The target was a bacterial YdhG-like domain-containing protein, possibly a single domain of a larger chain. Its site centred on an exposed loop and extended over a neighbouring strand and the approach to the C-terminal helix. The binder was an antibody Fv.

Target sequence: MVEVNAGKWFDSVATDQQPIADRLRQLVFATVPCAVEEIKWSRPCYKVGGKLFCYLQTAKSHVTLGFQNGTSLDDPYGLLEGTGKDMRHTKIRSSAEINEVALLEQAAR

Starting Fv: VH: QVQLQQSDAELVKPGASVKISCKASGYTYDNYAIHWVKQKPEQGLEWIGYILISDGRTKYNEKFKGKATLTADKSSSTAYMQLNSLTSEDSAVYFCKMGSPSYWGQGTTLTVSS VL: DIVMTQSQKFMSTSLGNRVSVTCKASQNVGNYVAWFQQKPGQSPKTLIYSATNRHSGVPDRFTGSGSGTDFTLTINNVQSEDLAEYFCQQLYRLPVTFGGGTKLEIK

In silico complex, binder last:
């Protein structure tokens, strides 16, 4: 389910990062069709079964894809970074070759 | 253009250790893993493990725990694999590979001979 | 461990033909399969990622298909430079595992 308020967030993304943000949004829903999109903490957050599993956040040169329980994910590509107790993230710098789809499936389960 | 440059071929005796290097260039980011893969002559590919350059976190194939040790030097963008207690079964070509985006090193031939 | 099986170790064809290399996973791996080409004496080269997407610089004549447990790399209009061994790889769960390879020979 897509939130109308999220459209404004995506429209406000910097021009050179819009393709990355838009592609990641597509991948979330393609991978997890029942995901609920909400803007929280000034970023798109995605829930399934009432539980947050991932979020997007822009930065100067990339879009961050964050995973709420990232330490529990099996990460065959070696994409996840971060030192938090539960959260992990990865930085996406191109709309080409986005391998994070495997992590989205795991995280939504 | 991303390049992974591996250290030169090694000829070593059984029981020795060897340390193979893999230097990344042409990639300005530090959020990648270097995977290590073994290929014996006329055989397939075996995944050894990976190391995250940014913080040194590793994952190992259980088959290679105790055999291989992965380390990295973030400042030089160089990953290392040390192989211990070498036997003839360790004779192979060893590749490093960036996990994503996917780029391969040229390979390092290790020959363990008495 | 997830076993990736390439049932044909060798395939032989002629220039211009179409060939299909198959790979079967021992359990559902979604679309988290890559295909590699390794020419004699060279390191592997990535052809396909996520089962169906061509890697940068890979000619259109290489296509990937399948999901779940059955995957196919199709080479249309085989060229002489396609003489190589082809490997599949699953990236669904650790440990990362590869198929045993399929050597393509050109008559």
């Amino acid at each position: 389910m897509v939130e109308v308020n999220a459209g404004k967030w995506f429209d406000s993304v910097a021009t050179d990062q819009q393709p990355i943000a838009d592609r990641l949004r597509q991948l979330v829903f393609a991978t997890v069709p029942c995901a609920v999109e909400e803007i929280k903490w000034s970023r798109p957050c995605y829930k399934v079964g009432g539980k947050l599993f991932c979020y997007l956040q822009t930065a100067k040169s990339h879009v961050t894809l964050g995973f709420q329980n990232g330490t529990s994910l099996d990460d065959p590509y070696g994409l996840l970074e971060g030192t938090g107790k539960d959260m992990r993230h990865t930085k996406i710098r191109s709309s080409a070759e986005i391998n994070e789809v495997a992590l989205l499936e795991q995280a939504a389960r | 253009q991303v390049q992974l440059q591996q250290s030169d071929a090694e000829l070593v005796k059984p029981g020795a250790s060897v340390k193979i290097s893999c230097k990344a260039s042409g990639y300005t980011y530090d959020n990648y893993a270097i995977h290590w893969v073994k290929q014996k002559p006329e055989q397939g590919l075996e995944w050894i493990g990976y190391i995250l350059i940014s913080d040194g976190r590793t994952k190992y194939n259980e088959k290679f725990k105790g055999k291989a040790t992965l380390t990295a030097d973030k400042s030089s963008s160089t990953a290392y694999m040390q192989l211990n207690s070498l036997t003839s079964e360790d004779s192979a070509v060893y590749f490093c590979k960036m996990g994503s985006p996917s780029y391969w090193g040229q390979g390092t031939t290790l020959t363990v001979s008495s | 461990d997830i076993v990736m099986t390439q049932s044909q170790k060798f395939m032989s064809t002629s220039l211009g033909n179409r060939v299909s290399v198959t790979c079967k996973a021992s359990q559902n791996v979604g679309n988290y399969v890559a295909w590699f080409q390794q020419k004699p004496g060279q390191s592997p080269k990535t052809l396909i990622y996520s089962a169906t997407n061509r890697h940068s610089g890979v000619p259109d004549r290489f296509t990937g298909s399948g999901s779940g447990t059955d995957f196919t790399l199709t080479i249309n209009n085989v060229q002489s430079e396609d003489l190589a061994e082809y490997f599949c790889q699953q990236l669904y769960r650790l440990p990362v595992t590869f198929g045993g390879g399929t050597k393509l020979e050109i008559k």

Heavy- and light-chain residues carry the prefixes H: and L: and are numbered sequentially along each chain; target residues have no prefix. All structures and effects came from computation, and none was measured experimentally.

The first variant carried H:L52→N in CDR-H2, where the leucine had packed against G78. With this mutation present, the Fv's hold on the target was predicted to tighten. The asparagine hydrogen-bonded to the backbone of G78 and L80, and H:S54 reached E81, although a few contacts elsewhere lapsed. A small amide probably suited the loop's exposed backbone better than a hydrocarbon did. This variant became the current lead.

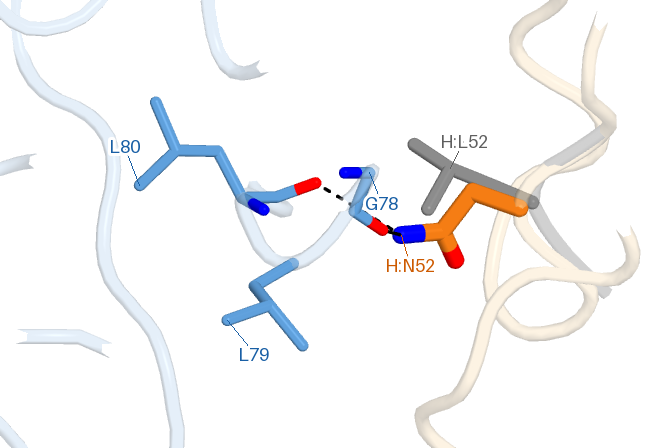
H:L52→N beside G78, L79 and L80, with the old side chain in gray, the new one in orange and target residues in blue. In every panel, a dashed line is a polar contact in that particular model; the text goes by what most predictions agree on, which may be fewer bonds.

The next variant combined H:G99→I in CDR-H3 with L:Y32→T in CDR-L1. The glycine had only grazed Y77, and the tyrosine had rested on V101 and A102. The model suggested that the pair enhanced recognition of the target. The isoleucine packed on Y77 and formed a backbone hydrogen bond to N99, the threonine kept the helix contacts, and L:N28 engaged R109. Added nonpolar surface against Y77 was a plausible cause, although neither mutation was isolated. Both were carried forward in the current lead.

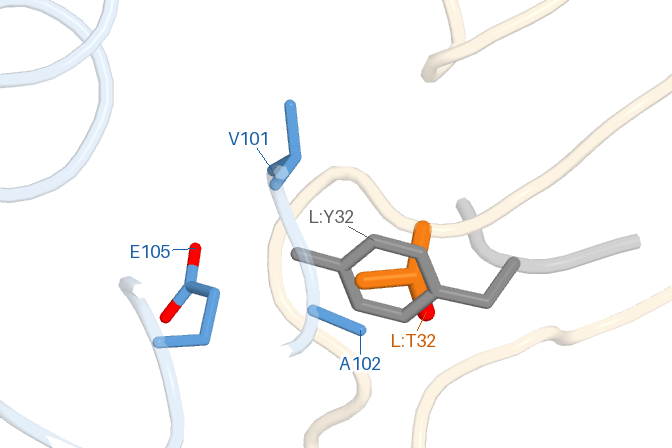
L:Y32→T beside V101, A102 and E105.

H:P101→G in CDR-H3 was paired with L:T32→V. The proline had lain at the edge of E97, and the threonine against V101 and A102. When these were modeled, the complex was destabilized. The glycine made no lasting contact, the valine packed on Y77 and V101, and L:N28 released R109. Greater loop flexibility or the missing threonine hydroxyl could have been responsible. The lead was kept.

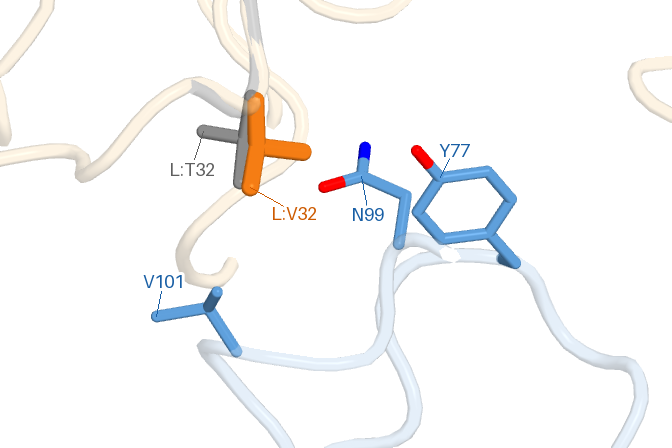
L:T32→V with Y77, N99 and V101, the earlier binder superposed on the new pose.

Another variant carried H:Y50→P in CDR-H2 and L:N28→S in CDR-L1. The tyrosine had hydrogen-bonded to the D75 backbone and packed on G78, while the asparagine had packed against and hydrogen-bonded to R109. Introducing both was predicted to lower binding sharply. No reliable pose emerged, so new contacts could not be assigned. Proline lacks the tyrosine's reach and hydroxyl and may have distorted the strand, but the serine could also have contributed. Neither was adopted.

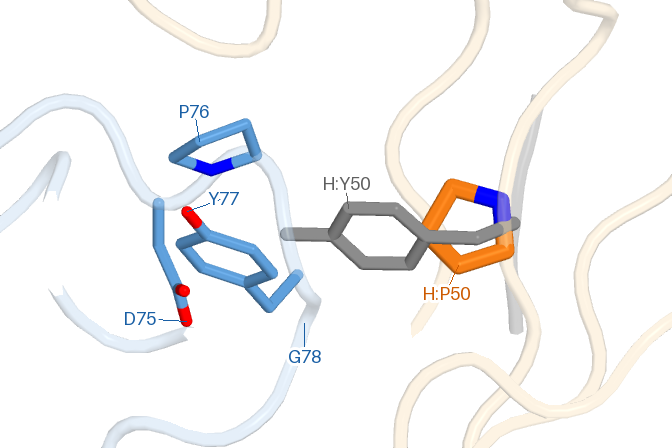
H:Y50→P superposed on the earlier pose, with D75, P76, Y77 and G78.

The lead was next modified by H:R57→T in CDR-H2 and L:L94→N in CDR-L3. The arginine had formed a salt bridge with D75 and hydrogen bonds to the G78 and L80 backbone; the leucine had packed on D74 and P76, with a backbone bond to D74. Predicted affinity fell. The threonine had no stable partner, whereas the asparagine retained the leucine's contacts and added a hydrogen bond to D74. Loss of the long cationic side chain was the likelier cause, and the pair was discarded.

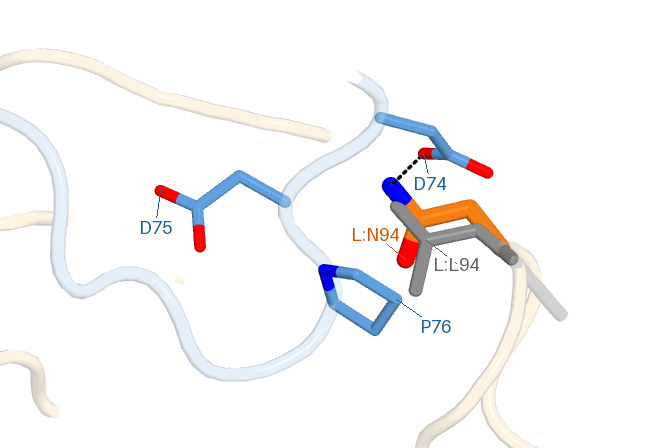
L:L94→N beside D74, D75 and P76.

H:R57→D replaced the same D75-binding arginine and was accompanied by L:Y92→E in CDR-L3. That tyrosine had lain along E105, Q106 and R109, hydrogen-bonding to R109 and, through its backbone, to Q106. With both present, the hold on the target was expected to loosen greatly. The Fv could not be placed with confidence. Each mutation would have put a carboxylate near an acidic residue, D75 or E105, making repulsion a reasonable inference. The lead was unchanged.

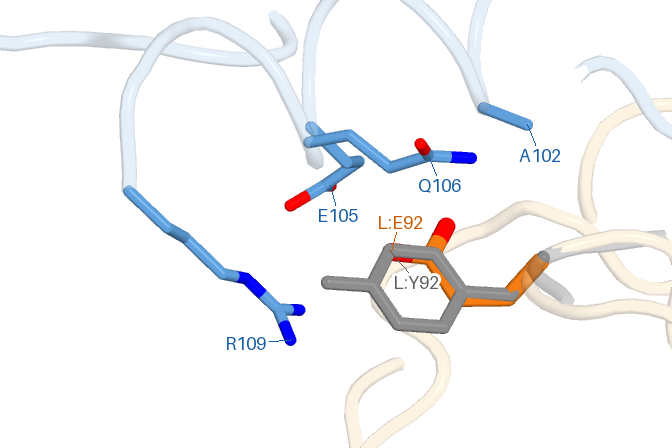
L:Y92→E superposed on the earlier pose, with A102, E105, Q106 and R109.

H:P101→Y was tested alone, at the proline that had brushed E97. The model suggested that it hindered recognition. The tyrosine was just as peripheral, H:S100 exchanged packing on N99 for a backbone hydrogen bond, and L:Y49 lost its bond to the A96 backbone. The contacts offered no clear explanation; the proline may have served mainly to shape CDR-H3, and it was retained.

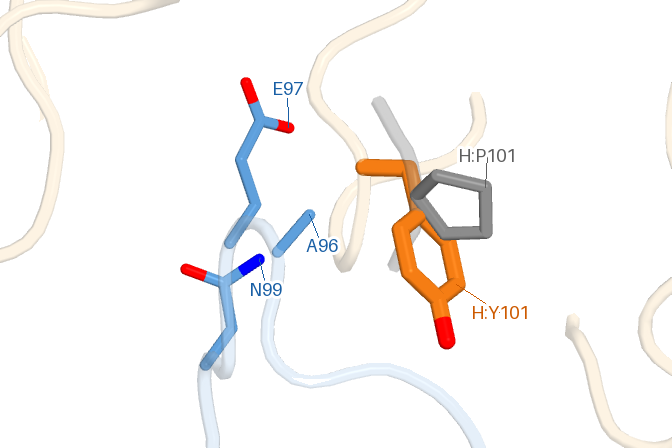
H:P101→Y near A96, E97 and N99.

H:Y50→N was then combined with L:L94→N, replacing the tyrosine that had held D75 and G78 and the leucine that had covered D74 and P76. The modeled complex was destabilized. H:N50 bonded to the P76 backbone but no longer packed on G78, and H:R57 lost its salt bridge with D75. L:N94 again added a bond to D74. The new polar contacts apparently did not compensate for the removal of two larger side chains, and neither mutation was kept.

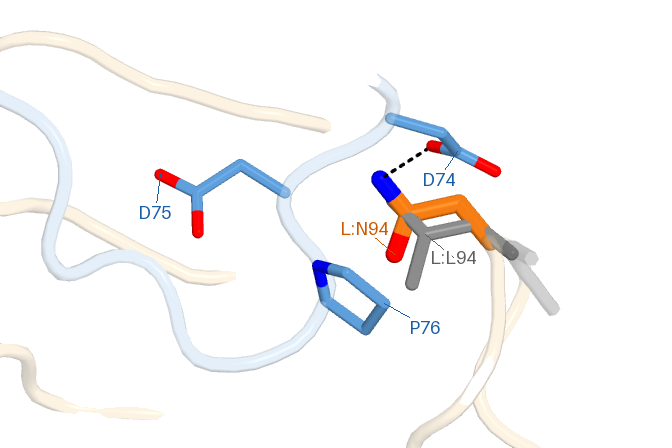
L:L94→N, in the H:Y50→N variant, beside D74, D75 and P76.

H:Y32→W enlarged a CDR-H1 aromatic residue that had made only glancing contact with L79. Introducing it was predicted to leave binding essentially intact. The tryptophan came no closer to engaging L79, and the other contacts were unchanged, so the larger ring presumably stayed outside the interface. The lead retained tyrosine.

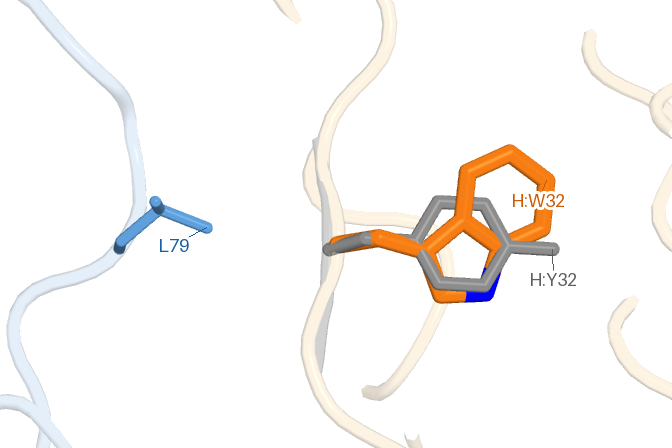
H:Y32→W near L79.

The single mutation L:Y92→S removed the ring that had stretched along E105, Q106 and R109. Predicted affinity declined. The serine only skimmed P76, A102 and Q106, L:N28 lost its bonds to R109, and L:R93 lay close to the like charge of R109. Covering this face of the helix appeared to require a large side chain, and the tyrosine stayed.

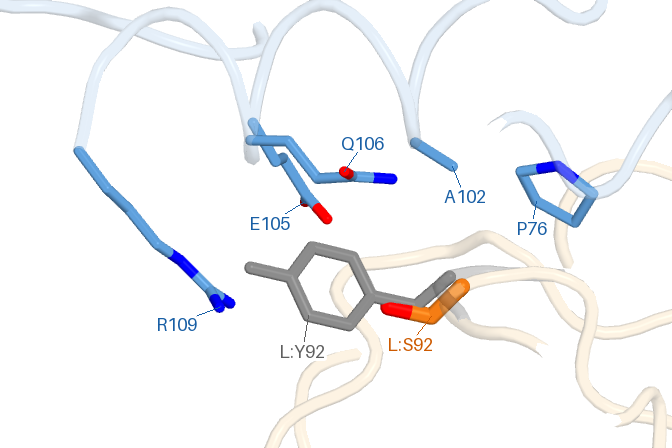
L:Y92→S with P76, A102, E105, Q106 and R109.

H:R57→Y was paired with L:H55→N in CDR-L2. The arginine had bridged to D75 and the loop backbone, and the histidine had hydrogen-bonded to E97. With these mutations, the Fv's grip was predicted to loosen. Neither replacement kept a steady contact, and L:L91 gained packing on P76. Both mutations removed a partner of an acidic residue, which probably explained the decline, though their shares could not be separated. The pair was rejected.

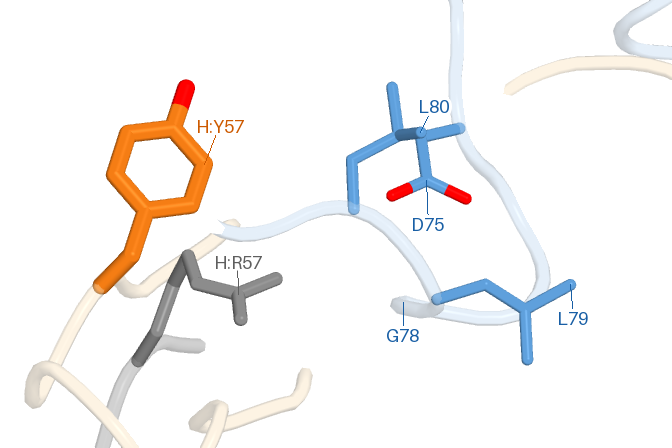
H:R57→Y with D75, G78, L79 and L80.

H:R57→K changed only the arginine facing D75, G78 and L80. The model suggested little effect on recognition. The lysine preserved the D75 salt bridge and the bond to the L80 backbone, but not the bond to G78. Set beside the threonine, aspartate and tyrosine variants, this implied that a long, positively charged side chain mattered more than the guanidinium group itself. The lead kept arginine.

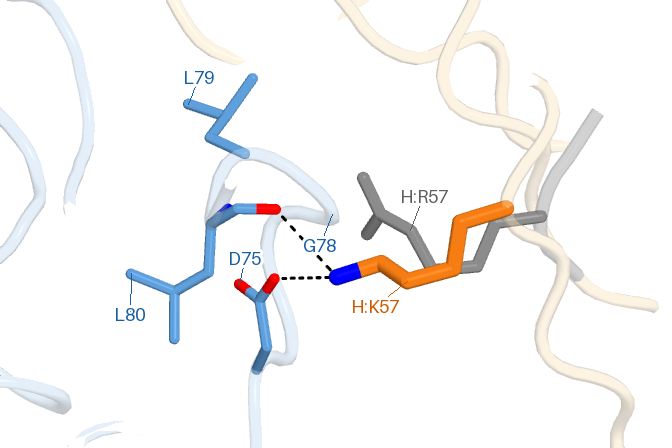
H:R57→K with D75, G78, L79 and L80.

A further variant joined H:N31→L in CDR-H1 with L:Y92→Q. The asparagine had hydrogen-bonded to E81 and the L79 backbone, and the tyrosine had covered E105, Q106 and R109. When the pair was modeled, the complex was strongly destabilized, and no dependable pose was obtained. Leucine cannot make side-chain hydrogen bonds, and glutamine lacks a broad ring, so either loss could have contributed. The lead stood.

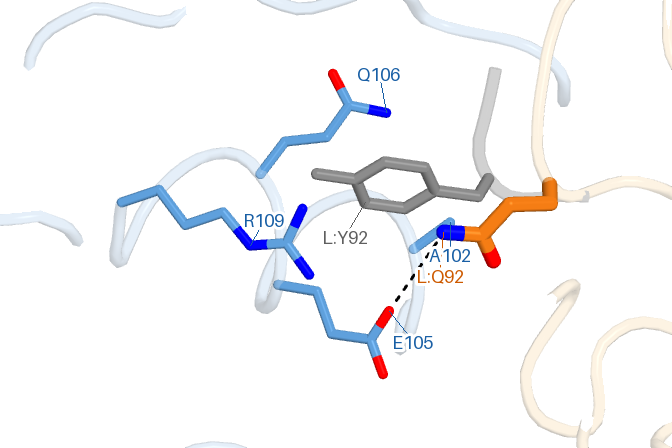
L:Y92→Q superposed on the earlier pose, with A102, E105, Q106 and R109.

H:N52→T and H:I99→L revisited two positions changed earlier. The asparagine had bonded to the G78 backbone, and the isoleucine had packed on Y77 with a backbone bond to N99. Introducing the pair was predicted to lower binding. The threonine scarcely reached G78, while the leucine kept Y77 but lost N99. Shorter reach at one position or altered branching at the other may have impaired the fit, and both were set aside.

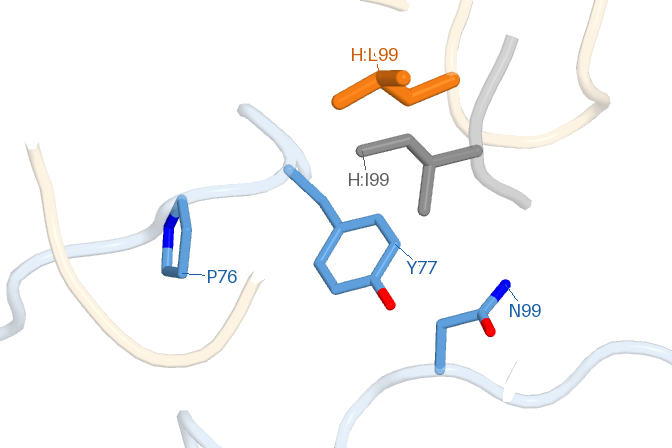
H:I99→L beside P76, Y77 and N99.

The lead was then modified by H:P101→G and L:H55→G, at the proline bordering E97 and the histidine hydrogen-bonded to it. Computed affinity fell. Neither glycine maintained contact with the target, and H:S100 no longer packed on N99. The lost E97 bond and a more flexible CDR-H3 were both plausible causes. The mutations were not retained.

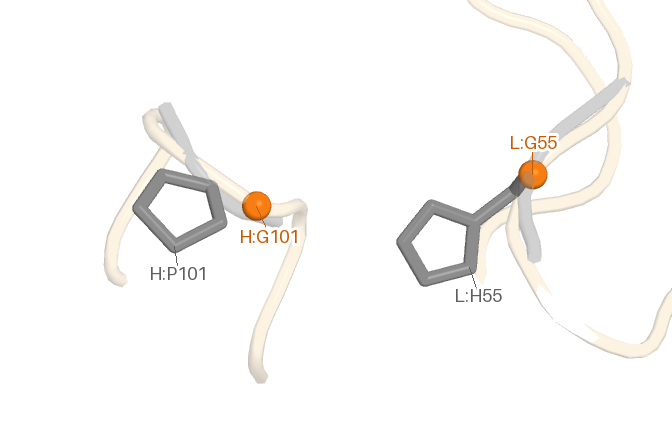
L:H55→G and H:P101→G, with the earlier binder superposed on the new pose and no target residue close enough to be drawn.

H:S100→R in CDR-H3 was combined with L:G30→R in CDR-L1. The serine had packed on N99, and the glycine had made marginal contact with E105 and R109. With both arginines present, the hold on the target was predicted to tighten markedly. H:R100 packed on L79 and E97 and formed a salt bridge with E100; L:R30 packed on V101 and formed one with E105. H:N31 also shifted from L79 and E81 to K91 and R93. Pairing charges while burying the arginines' aliphatic stems likely drove the gain, though neither was tested alone. This variant became the current lead.

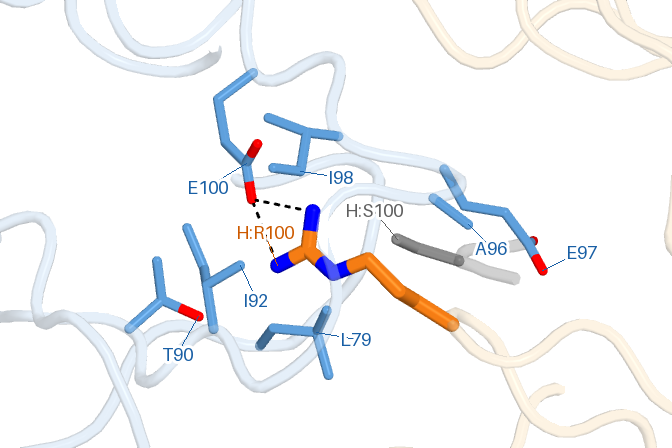
H:S100→R among L79, I92, E97, E100 and neighbouring target residues.

H:A33→F replaced a CDR-H1 alanine that had packed against G78. The model suggested that it severely hindered recognition. The phenylalanine touched G78, L79 and L80, but H:N31 left K91 and R93 for E81. Despite its wider contact, the ring probably crowded a position where the loop approached closely. The alanine was kept.

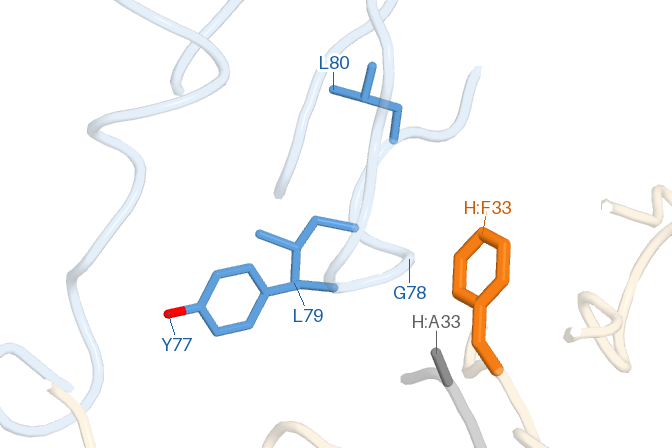
H:A33→F beside Y77, G78, L79 and L80.

The best design overall carried H:L52→N, H:G99→I, H:S100→R, L:G30→R and L:Y32→T. It was predicted to bind far better than the starting Fv, with a confidently modeled interface.

Final Fv: VH: QVQLQQSDAELVKPGASVKISCKASGYTYDNYAIHWVKQKPEQGLEWIGYINISDGRTKYNEKFKGKATLTADKSSSTAYMQLNSLTSEDSAVYFCKMIRPSYWGQGTTLTVSS VL: DIVMTQSQKFMSTSLGNRVSVTCKASQNVRNTVAWFQQKPGQSPKTLIYSATNRHSGVPDRFTGSGSGTDFTLTINNVQSEDLAEYFCQQLYRLPVTFGGGTKLEIK

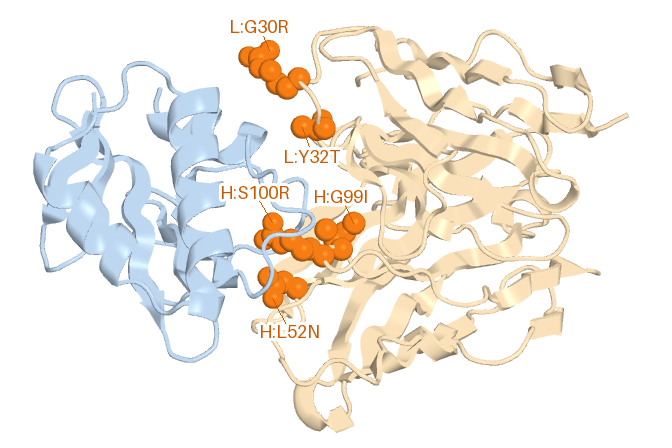
The whole final complex, with the target in pale blue, the binder in pale orange and side chains differing from the start as orange spheres.

The predictions favored a close fit to the D75–L80 loop: a small residue at H:33, tyrosine at H:50 and an amide at H:52 for its backbone, and isoleucine at H:99 against Y77. H:H35 also engaged Y77, and L:L91 and L:L94 covered P76. Along the acidic stretch beyond, they favored arginines at H:100 and L:30, taken together, for E100 and E105, a large aromatic residue at L:92 against the helix, and proline at H:101. Less certainly, they supported hydrogen-bonding side chains at H:31 and L:55. Arginine or lysine suited H:57, although the D75 salt bridge was absent from the final model. They disfavored bulk against G78, carboxylates facing the target's acidic residues, and shortening of side chains that already packed on the target, with the exception of L:32, where threonine sufficed.